# Designing a minibinder against a DUF2237 domain-containing protein

The target is a DUF2237 domain-containing protein from Dothideomycetes.

Target sequence: MSKSLNVLKQPLALHSTSPMTGYLRTGYCEVPASDFGNHSIAAEVTEEFLDFSARQGNDLRPIPGMKGGCKWCLCASRWLEAFQAKDREPAGEKIVPKVWLGATNEKALGKVRLEDLRGFAVDGDKQ

Starting binder sequence: QFFDNHSQEELEKGFKPFMKEVKAFLKRAEKGKIDVDELGQLISDANFYTSASPKLAKRLAKERREMLKYAKELQ

Computed backbone of the complex, before any changes:
């Protein structure tokens, strides 16, 4: 069980075991001190994100099984990069991955605002 | 506001154990022992170091190409 907190200050939920995502490959978006990339964002990537992020130097497409709809513990700065570019990019908001607040590590809040994450959350509207 | 400020010295400290992990992966991969989830995470971390430091990108370039070669072979 994860002992980390999510961005809602509740126990961090599992994100995905297929792929077995996360910096520690546990399926949780854990962020130990050694994770300089801050892989805290529990994301579902889009094809548009994969293309955009590749242009920024973060090409995830070579990873086996990586395609739109894939769940991934994403670097917080890479999510922020997409979020900040959405109004300038032809694909608009489609470049910004959806997120699960319950599975997003609280360390994301050092890079992104909770209110911005809420705008793309799949688990924040009703529950 | 951006709070991800890592000095070259801090990046070097993280890079050392990362490179050891990459080389250990490549040794296992030579023997046909490939953990796909490990490969994916190592590619993601390599993207981070390559973006964060041109100096480290250069030191990582050969190993990064080898990891990408294995990823291509797996489809």
């Amino acid at each position: 069980m994860s002992k980390s907190l999510n961005v809602l200050k509740q126990p961090l939920a599992l994100h995905s075991t297929s792929p077995m995502t996360g910096y520690l490959r546990t399926g949780y978006c854990e962020v130990p001190a050694s994770d300089f990339g801050n892989h805290s964002i529990a994301a579902e990537v889009t094809e548009e994100f994969l293309d955009f992020s590749a242009r920024q130097g973060n090409d995830l497409r070579p990873i086996p099984g990586m395609k739109g709809g894939c769940k991934w513990c994403l670097c917080a700065s890479r999510w922020l990069e997409a979020f900040q570019a959405k109004d300038r990019e032809p694909a608009g908001e489609k470049i910004v991955p959806k997120v699960w607040l319950g599975a997003t590590n609280e360390k994301a809040l050092g890079k992104v605002r909770l209110e911005d994450l809420r705008g793309f959350a799949v688990d924040g509207d009703k529950q | 506001q951006f709070f991800d400020n890592h000095s070259q010295e801090e990046l070097e400290k993280g890079f050392k154990p990362f490179m050891k992990e990459v080389k250990a992966f490549l040794k296992r991969a030579e023997k046909g022992k490939i953990d796909v989830d490990e490969l994916g995470q190592l590619i993601s971390d390599a993207n981070f170091y390559t973006s964060a430091s041109p100096k480290l990108a250069k030191r990582l370039a050969k190993e990064r190409r080898e990891m990408l070669k294995y990823a291509k072979e797996l489809q």

All structures and effects on binding described here are computed predictions, not laboratory measurements.

## p.Glu10Val and p.Asn47Gly

The starting binder is the first incumbent, the best design so far. Its Glu10, in helix 1, grazes target Phe36. Its Asn47, in helix 2, packs against target Asn58 and hydrogen-bonds to that residue and the Asp59 backbone. Are p.Glu10Val and p.Asn47Gly predicted to hurt or help binding?

They hurt predicted binding badly, so the incumbent stays. Val10 packs against target Phe36, but Gly47 makes no lasting contact, and binder Ser44 loses its hydrogen bond to target His39. Glycine removes a polar side chain and tends to destabilize helices, which may explain the loss.

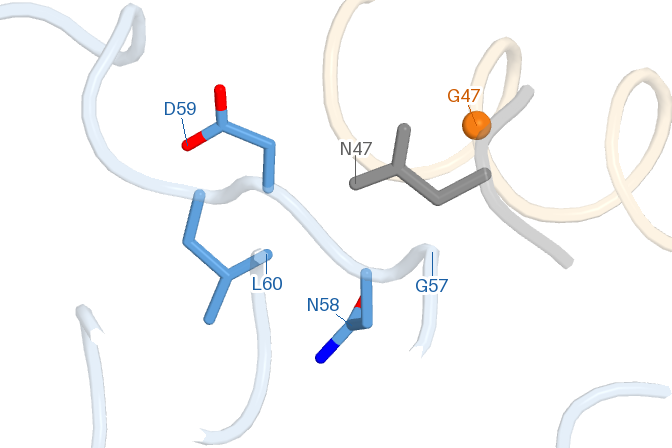
The p.Asn47Gly site near target Asn58 and Asp59, with the old side chain gray, the new residue orange and target residues blue. Dashes in these pictures mark polar contacts in a single prediction; the discussion ignores those that don't recur across predictions.

## p.Leu11Glu and p.Gln41Asn

Binder Leu11, in helix 1, brushes target Phe36, while Gln41, in helix 2, rests against target Tyr23 and Arg25. What is the predicted verdict on p.Leu11Glu with p.Gln41Asn: tighter, looser or the same?

Much looser in the model, and neither is kept. Glu11 has no steady contact. Asn41 keeps target Arg25 and hydrogen-bonds to the Gly22 backbone, but loses Tyr23. The shorter amide, the new charge or both could be responsible.

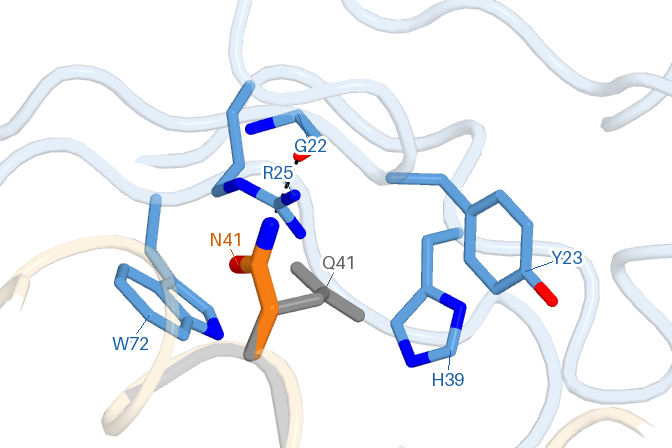
The p.Gln41Asn substitution beside target Gly22, Tyr23 and Arg25.

## p.Leu11Tyr and p.Ser44Phe

Binder Leu11 only skims target Phe36, and Ser44, midway along helix 2, hydrogen-bonds to target His39. Is a design with p.Leu11Tyr and p.Ser44Phe expected to keep, gain or lose binding?

It is expected to lose a great deal, and the incumbent stands. The model cannot place this binder with confidence, so its contacts are unknown. Phenylalanine cannot reproduce serine's hydrogen bond and may crowd the site, although Tyr11 could also contribute.

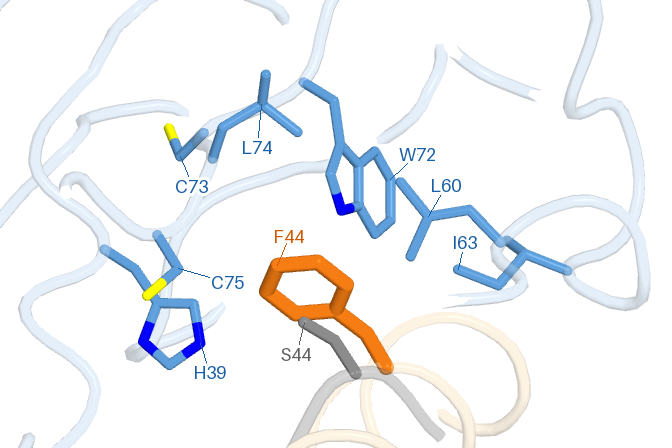
The p.Ser44Phe substitution, overlaid near target His39, Leu60 and Trp72.

## p.Glu9Ala and p.Ser44Asp

Binder Glu9, in helix 1, has no steady contact with the target, whereas Ser44 hydrogen-bonds to target His39. Suppose p.Glu9Ala and p.Ser44Asp are introduced. What happens to predicted binding?

It improves, and this design becomes the incumbent, carrying both substitutions forward. Ala9 stays out of the interface. Asp44 hydrogen-bonds to target His39 and Trp72 and packs against Leu60. A carboxylate can accept hydrogen bonds from both rings' NH groups, making Asp44 the likelier contributor, though it is not tested alone.

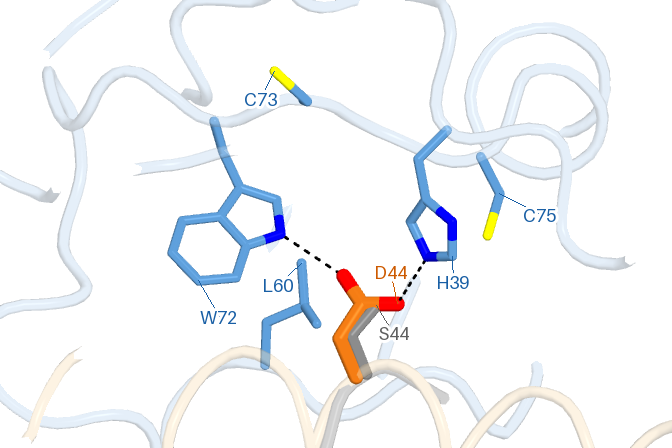
The p.Ser44Asp substitution among target His39, Leu60 and Trp72.

## p.Phe3Leu and p.His6Tyr

In the binder's N-terminal loop, Phe3 lies against target Ser77. Binder His6 packs against target Phe36 and hydrogen-bonds to its backbone. Do p.Phe3Leu and p.His6Tyr hurt or help predicted binding?

Neither: the prediction is about level, and the incumbent remains. Leu3 loses steady contact, while Tyr6 preserves histidine's interactions with target Phe36. Either polar ring seems able to serve here.

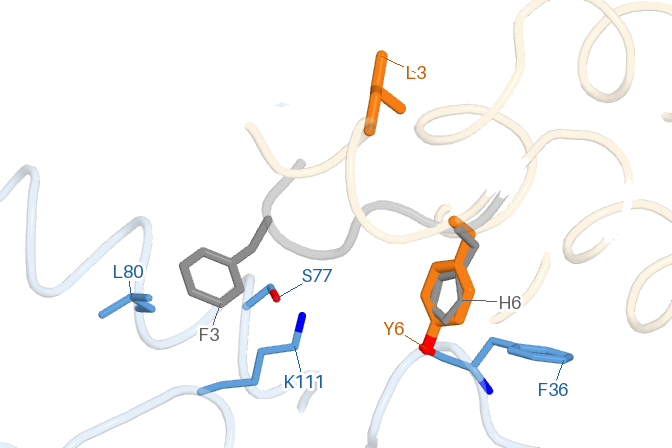
The p.His6Tyr and p.Phe3Leu substitutions near target Phe36 and Ser77.

## p.Phe2Lys and p.Ser51Leu

The incumbent's Phe2, in the same loop, makes only glancing contact with target Ser77. Its Ser51, late in helix 2, hydrogen-bonds to target Arg78. With p.Phe2Lys and p.Ser51Leu, is modelled binding tighter, looser or the same?

About the same, so neither is adopted. Lys2 finds no steady partner, and Leu51 trades the hydrogen bond for packing against target Gly57 and Asn58. Binder Phe3 gains contacts with target Ser77, Glu81 and Gln84. The gains may offset the losses.

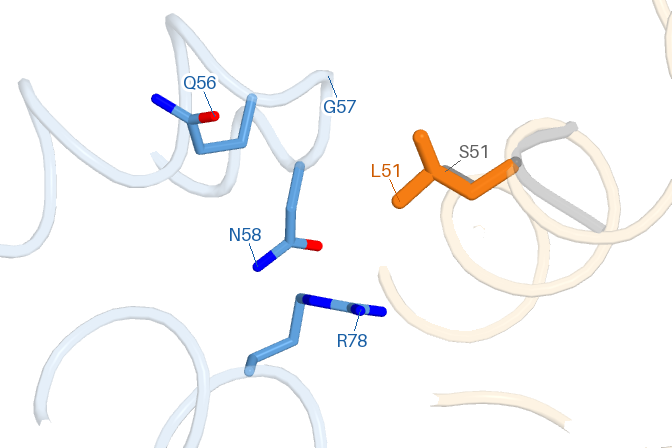
The p.Ser51Leu substitution near target Gly57, Asn58 and Arg78.

## p.Gly40Met and p.Asp45Tyr

In binder helix 2, Gly40 lightly touches target Ile63 and Trp72, and Asp45 packs against target Tyr23. Should p.Gly40Met with p.Asp45Tyr be expected to keep, gain or lose binding?

A large loss is predicted, with no reliable placement on the target, and the incumbent holds. Both substitutions add bulk to the contacting face of the helix, so either might keep it from settling.

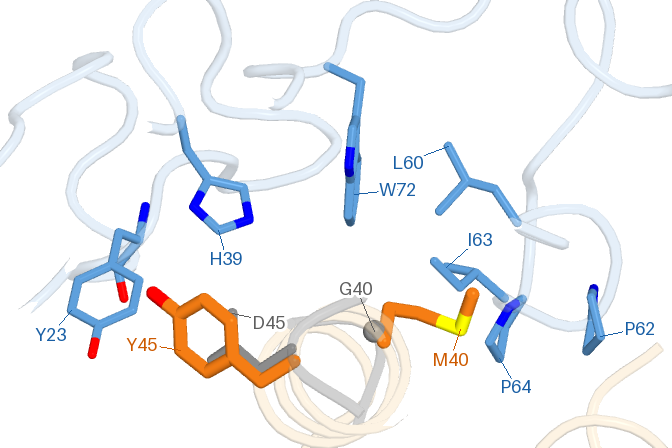
The p.Asp45Tyr and p.Gly40Met substitutions, laid onto the incumbent's pose near target Tyr23, Ile63 and Trp72.

## p.Gly14Met and p.Asn47Leu

Binder Gly14, in helix 1, grazes target Phe36. Binder Asn47 packs against target Asn58 and hydrogen-bonds to it and the Asp59 backbone. If p.Gly14Met and p.Asn47Leu go in, what does the model predict for binding?

It probably weakens sharply, and the design is dropped. No trustworthy complex emerges. Leucine is close to asparagine in size but, like glycine, has no side-chain hydrogen bonds to offer, suggesting that position 47 needs polarity. Crowding by Met14 is another possibility.

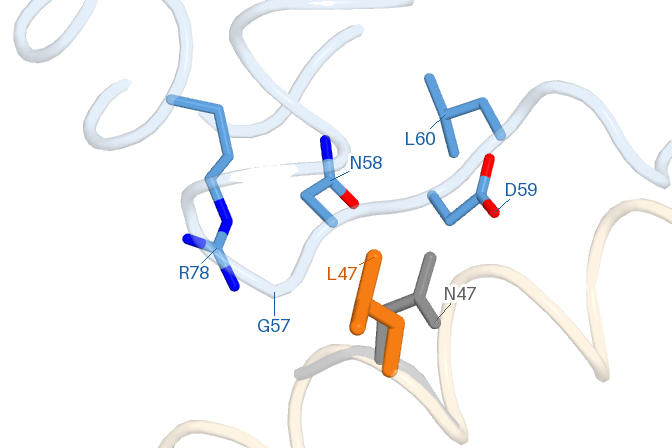
The p.Asn47Leu substitution, laid onto the incumbent's pose beside target Asn58 and Asp59.

## p.Phe3Tyr and p.Ala71Met

Binder Phe3 rests on target Ser77, while Ala71, in helix 3, just reaches target Pro62 and Pro64. Are p.Phe3Tyr and p.Ala71Met predicted to hurt or help?

They hurt predicted binding severely, leaving the binder's position uncertain and the incumbent in place. Tyrosine adds only a hydroxyl, while methionine may be too long for the space beside the target's prolines. The effects cannot be separated.

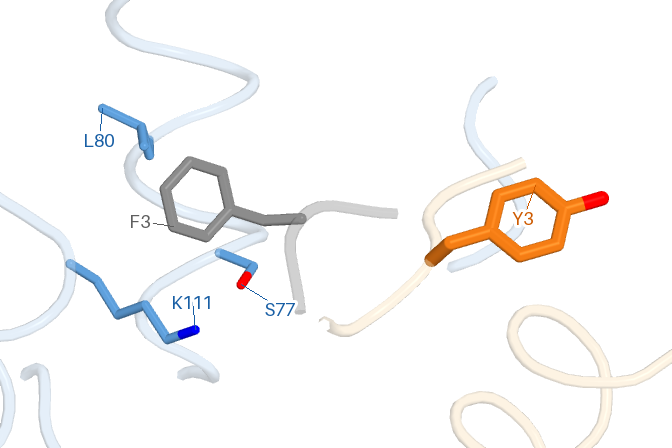
The p.Phe3Tyr substitution, laid onto the incumbent's pose near target Ser77, Leu80 and Lys111.

## p.Gly40Phe and p.Gln41Val

Binder Gly40 brushes target Ile63 and Trp72, and its neighbour Gln41 lies against target Tyr23 and Arg25. What is the computed verdict on p.Gly40Phe with p.Gln41Val: tighter, looser or the same?

Far looser by prediction, with no dependable binding orientation, so both are discarded. A phenyl ring may not fit where glycine sits, and valine lacks both the reach and the amide of glutamine.

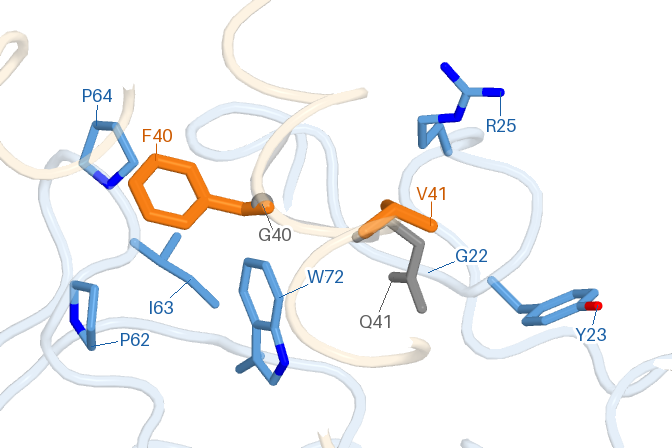
The p.Gln41Val and p.Gly40Phe substitutions, laid onto the incumbent's pose near target Tyr23, Arg25, Ile63 and Trp72.

## p.Asp37Tyr and p.Asp45Arg

Early in helix 2, binder Asp37 packs against target Met20 and hydrogen-bonds to its backbone. Binder Asp45 touches target Tyr23. Is the design with p.Asp37Tyr and p.Asp45Arg expected to keep, gain or lose binding?

It is likely to lose heavily, and the incumbent stays. The model settles on no convincing arrangement. Both new side chains are much larger, so crowding is plausible. Removing acids and adding a base could also disfavor binding near target Arg25.

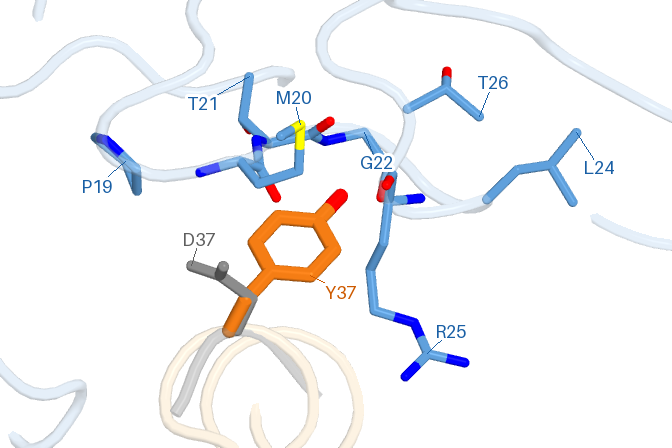
The p.Asp37Tyr substitution, laid onto the incumbent's pose near target Pro19, Met20 and Arg25.

## p.Leu39Ala and p.Gln41Asn

In helix 2, binder Leu39 packs against target Pro64, and Gln41 against target Tyr23 and Arg25. Suppose p.Leu39Ala and p.Gln41Asn shorten both side chains. What becomes of predicted binding?

It falls steeply, and neither is retained. The complex is too uncertain to read contacts from. Alanine may give up hydrophobic packing against the proline or within the binder, compounding any cost of Asn41.

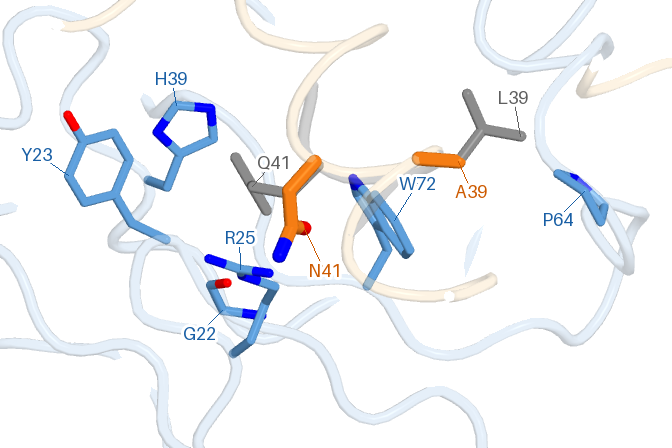
The p.Gln41Asn and p.Leu39Ala substitutions, laid onto the incumbent's pose near target Tyr23, Arg25 and Pro64.

## p.Glu10Phe and p.Gly40Ser

Binder Glu10 skims target Phe36, and binder Gly40 sits in light contact with target Ile63 and Trp72. Do p.Glu10Phe and p.Gly40Ser hurt or help modelled binding?

They hurt it greatly. The model finds no credible placement, and the incumbent remains. Serine, methionine and phenylalanine at position 40 all accompany this result, hinting that even a small side chain is too much. Each comes with another substitution, however, so this remains an inference.

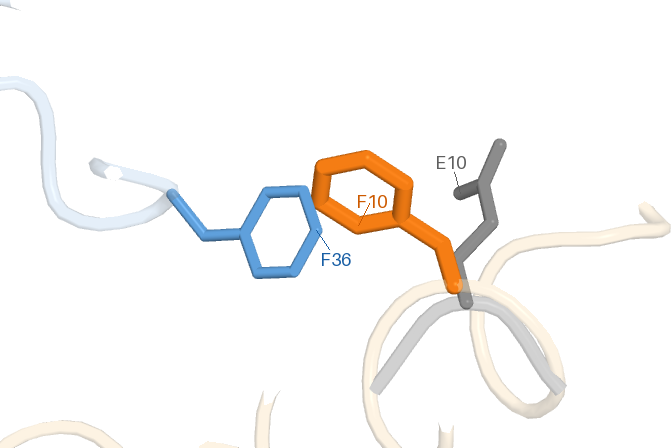
The p.Glu10Phe substitution, laid onto the incumbent's pose beside target Phe36.

## p.Val36Leu and p.Asp44Leu

Near the start of helix 2, binder Val36 packs against target Pro64. Binder Asp44 hydrogen-bonds to target His39 and Trp72 and touches Leu60. Do p.Val36Leu and p.Asp44Leu make predicted binding tighter, looser or the same?

Much looser in the prediction, so the design is set aside. Leu36 still meets target Pro64, though binder Leu74 loses that contact. Leu44 packs against target His39 and Trp72 without hydrogen bonds. Covering these rings with a nonpolar group probably cannot replace pairing with them.

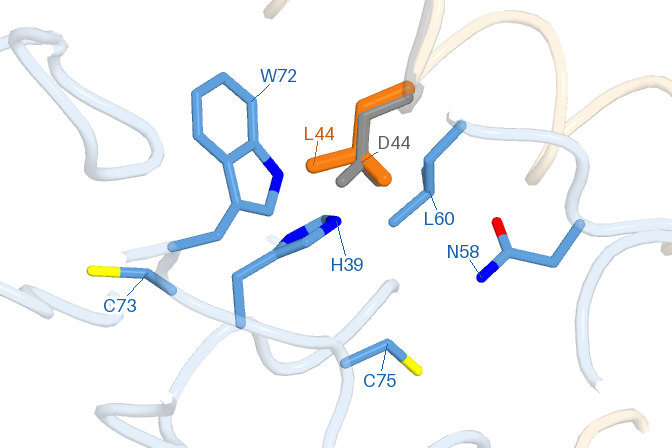
The p.Asp44Leu substitution among target His39, Leu60 and Trp72.

## p.Asp4Glu and p.Asp37Ala

Binder Asp4, in the N-terminal loop, forms a salt bridge with target Lys111. Binder Asp37 packs against target Met20 and hydrogen-bonds to its backbone. With p.Asp4Glu and p.Asp37Ala, is the binder expected to keep, gain or lose binding?

It is likely to keep about the same binding, and the incumbent is unchanged. Glu4 makes no steady contact, and Ala37 retains only the packing against target Met20. Neither lost polar interaction appears essential.

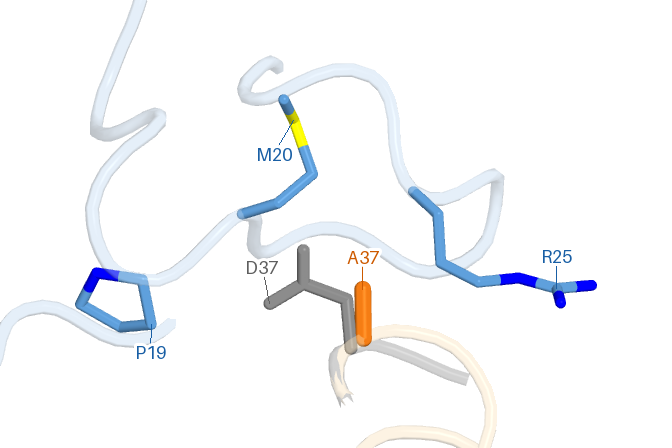
The p.Asp37Ala substitution near target Pro19, Met20 and Arg25.

## p.Phe3Leu and p.Asp44His

Binder Phe3 lies against target Ser77, while Asp44 hydrogen-bonds to target His39 and Trp72 beside Leu60. Suppose p.Phe3Leu and p.Asp44His are combined. What happens to computed binding?

It probably weakens a great deal, and both are rejected. Leu3 only grazes target Lys111. His44 packs against target His39, Leu60 and Trp72 and hydrogen-bonds to Trp72, but no longer to His39. Since Leu3 is tolerated alongside Tyr6, His44 is the likelier cause. Serine and aspartate both make the missing bond.

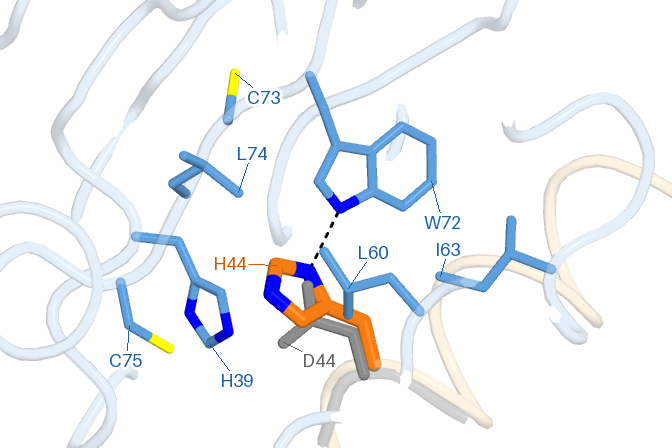
The p.Asp44His substitution among target His39, Leu60 and Trp72.

## p.Val36Leu and p.Gln41Asn

Binder Val36 rests on target Pro64, and binder Gln41 on target Tyr23 and Arg25. Are p.Val36Leu and p.Gln41Asn together predicted to hurt or help?

They hurt predicted binding, and the incumbent stands. Leu36 keeps target Pro64, but binder Leu74 again loses it, perhaps displaced by the larger side chain. Asn41 again exchanges target Tyr23 for a hydrogen bond to the Gly22 backbone. The decline is milder than in the other designs containing either substitution, suggesting that Glu11, Ala39 and Leu44 carry costs of their own.

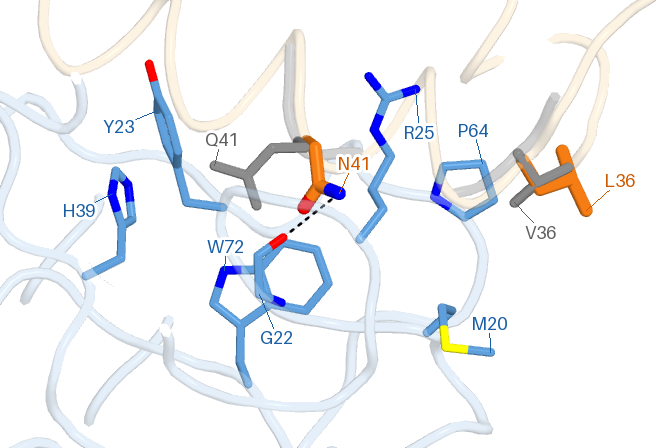
The p.Gln41Asn and p.Val36Leu substitutions near target Gly22, Tyr23, Arg25 and Pro64.

## p.Asn5Asp and p.Asp45Val

Binder Asn5, in the N-terminal loop, has no steady target contact, and binder Asp45 packs against target Tyr23. What is the predicted verdict on p.Asn5Asp with p.Asp45Val: tighter, looser or the same?

Tighter in the model, so this design becomes the incumbent with both substitutions. Asp5 packs against target Lys111 and forms a salt bridge with it, while Val45 keeps target Tyr23. Binder Asn47 loses its bond to target Asp59 but gains one from its own backbone to target Arg78.

The new charge pair may help. So may valine, which suits an aromatic neighbour without the bulk of tyrosine or arginine and removes an acid that lies near target Asp35 in the starting complex. Neither substitution can be credited alone.

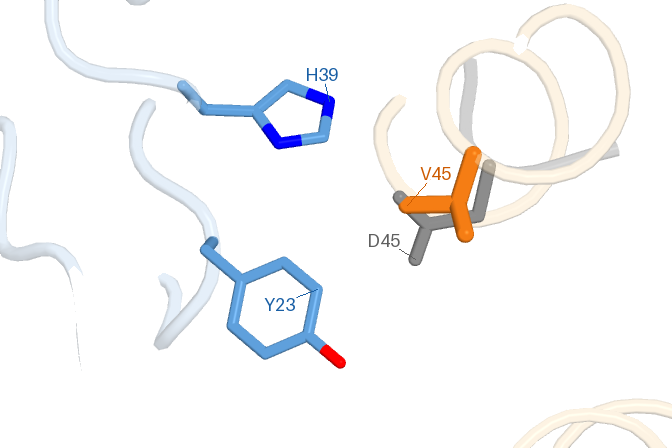
The p.Asp45Val substitution near target Tyr23 and His39.

## p.Glu10Gln and p.Ile43Leu

Binder Glu10 brushes target Phe36, and Ile43, in helix 2, packs against target Ile63. Is a design with p.Glu10Gln and p.Ile43Leu expected to keep, gain or lose binding?

It is expected to keep roughly the same binding and does not replace the incumbent. Both new residues repeat the old contacts, as their similar sizes would suggest. Binder Asp5 loses its packing against target Lys111, and binder Gln75 its hydrogen bond to the target Arg61 backbone, at little apparent cost.

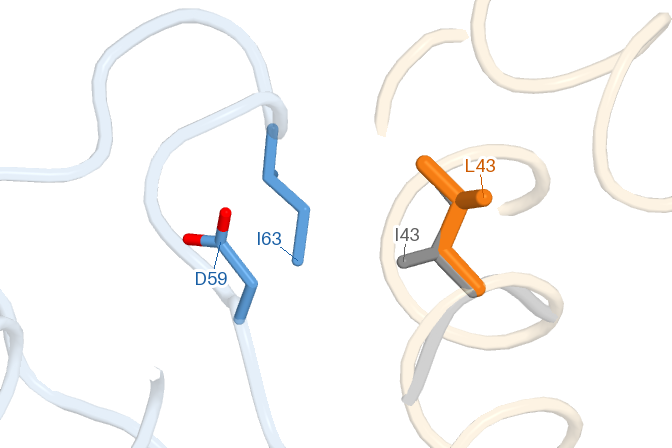
The p.Ile43Leu substitution near target Asp59 and Ile63.

## The overall best design

The best design carries p.Asn5Asp, p.Glu9Ala, p.Ser44Asp and p.Asp45Val. It is predicted to bind far better than the starting binder, and its interface is modelled with confidence.

Final binder sequence: QFFDDHSQAELEKGFKPFMKEVKAFLKRAEKGKIDVDELGQLIDVANFYTSASPKLAKRLAKERREMLKYAKELQ

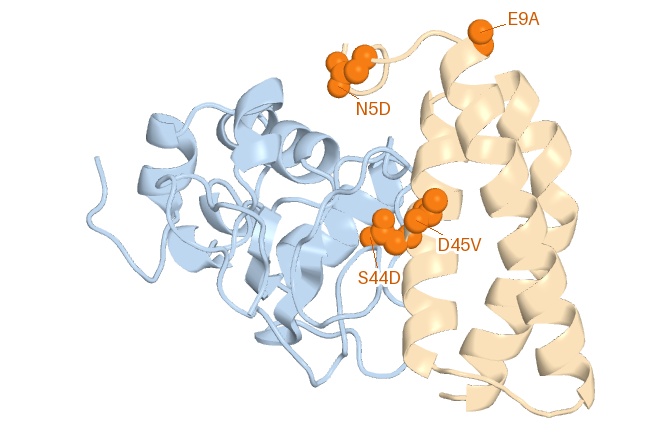
The whole final complex, with the target pale blue, the binder pale orange and side chains that differ from the start as orange spheres.

## What this target wants from a binder

The predictions favor an interface centred on binder helix 2, although paired substitutions make each positional preference an inference. Position 44 suits a short hydrogen-bonding side chain, with aspartate engaging target His39 and Trp72. Position 47 favors asparagine against target Asn58, position 41 glutamine against target Tyr23 and Arg25, and position 45 a compact nonpolar residue against target Tyr23. Position 40 is best left as glycine.

Around this centre, the modelled binder sets hydrophobic Val36, Ile43, Leu68, Ala71 and Leu74 against target Pro62, Ile63 and Pro64. Binder His6 and Phe48 cover target Phe36. Acids meet the target's positive charges, with binder Glu21 and Glu38 at Arg25 and binder Asp5 at Lys111. Binder positions 2, 4, 6, 37, 43 and 51 tolerate at least some change.

The predictions disfavor leucine, histidine or phenylalanine at binder position 44, loss of the amide at 47, and shorter side chains at 39 or 41. They also argue against any side chain at 40 and against added bulk at 36, 37 or 71, or a large residue at 45.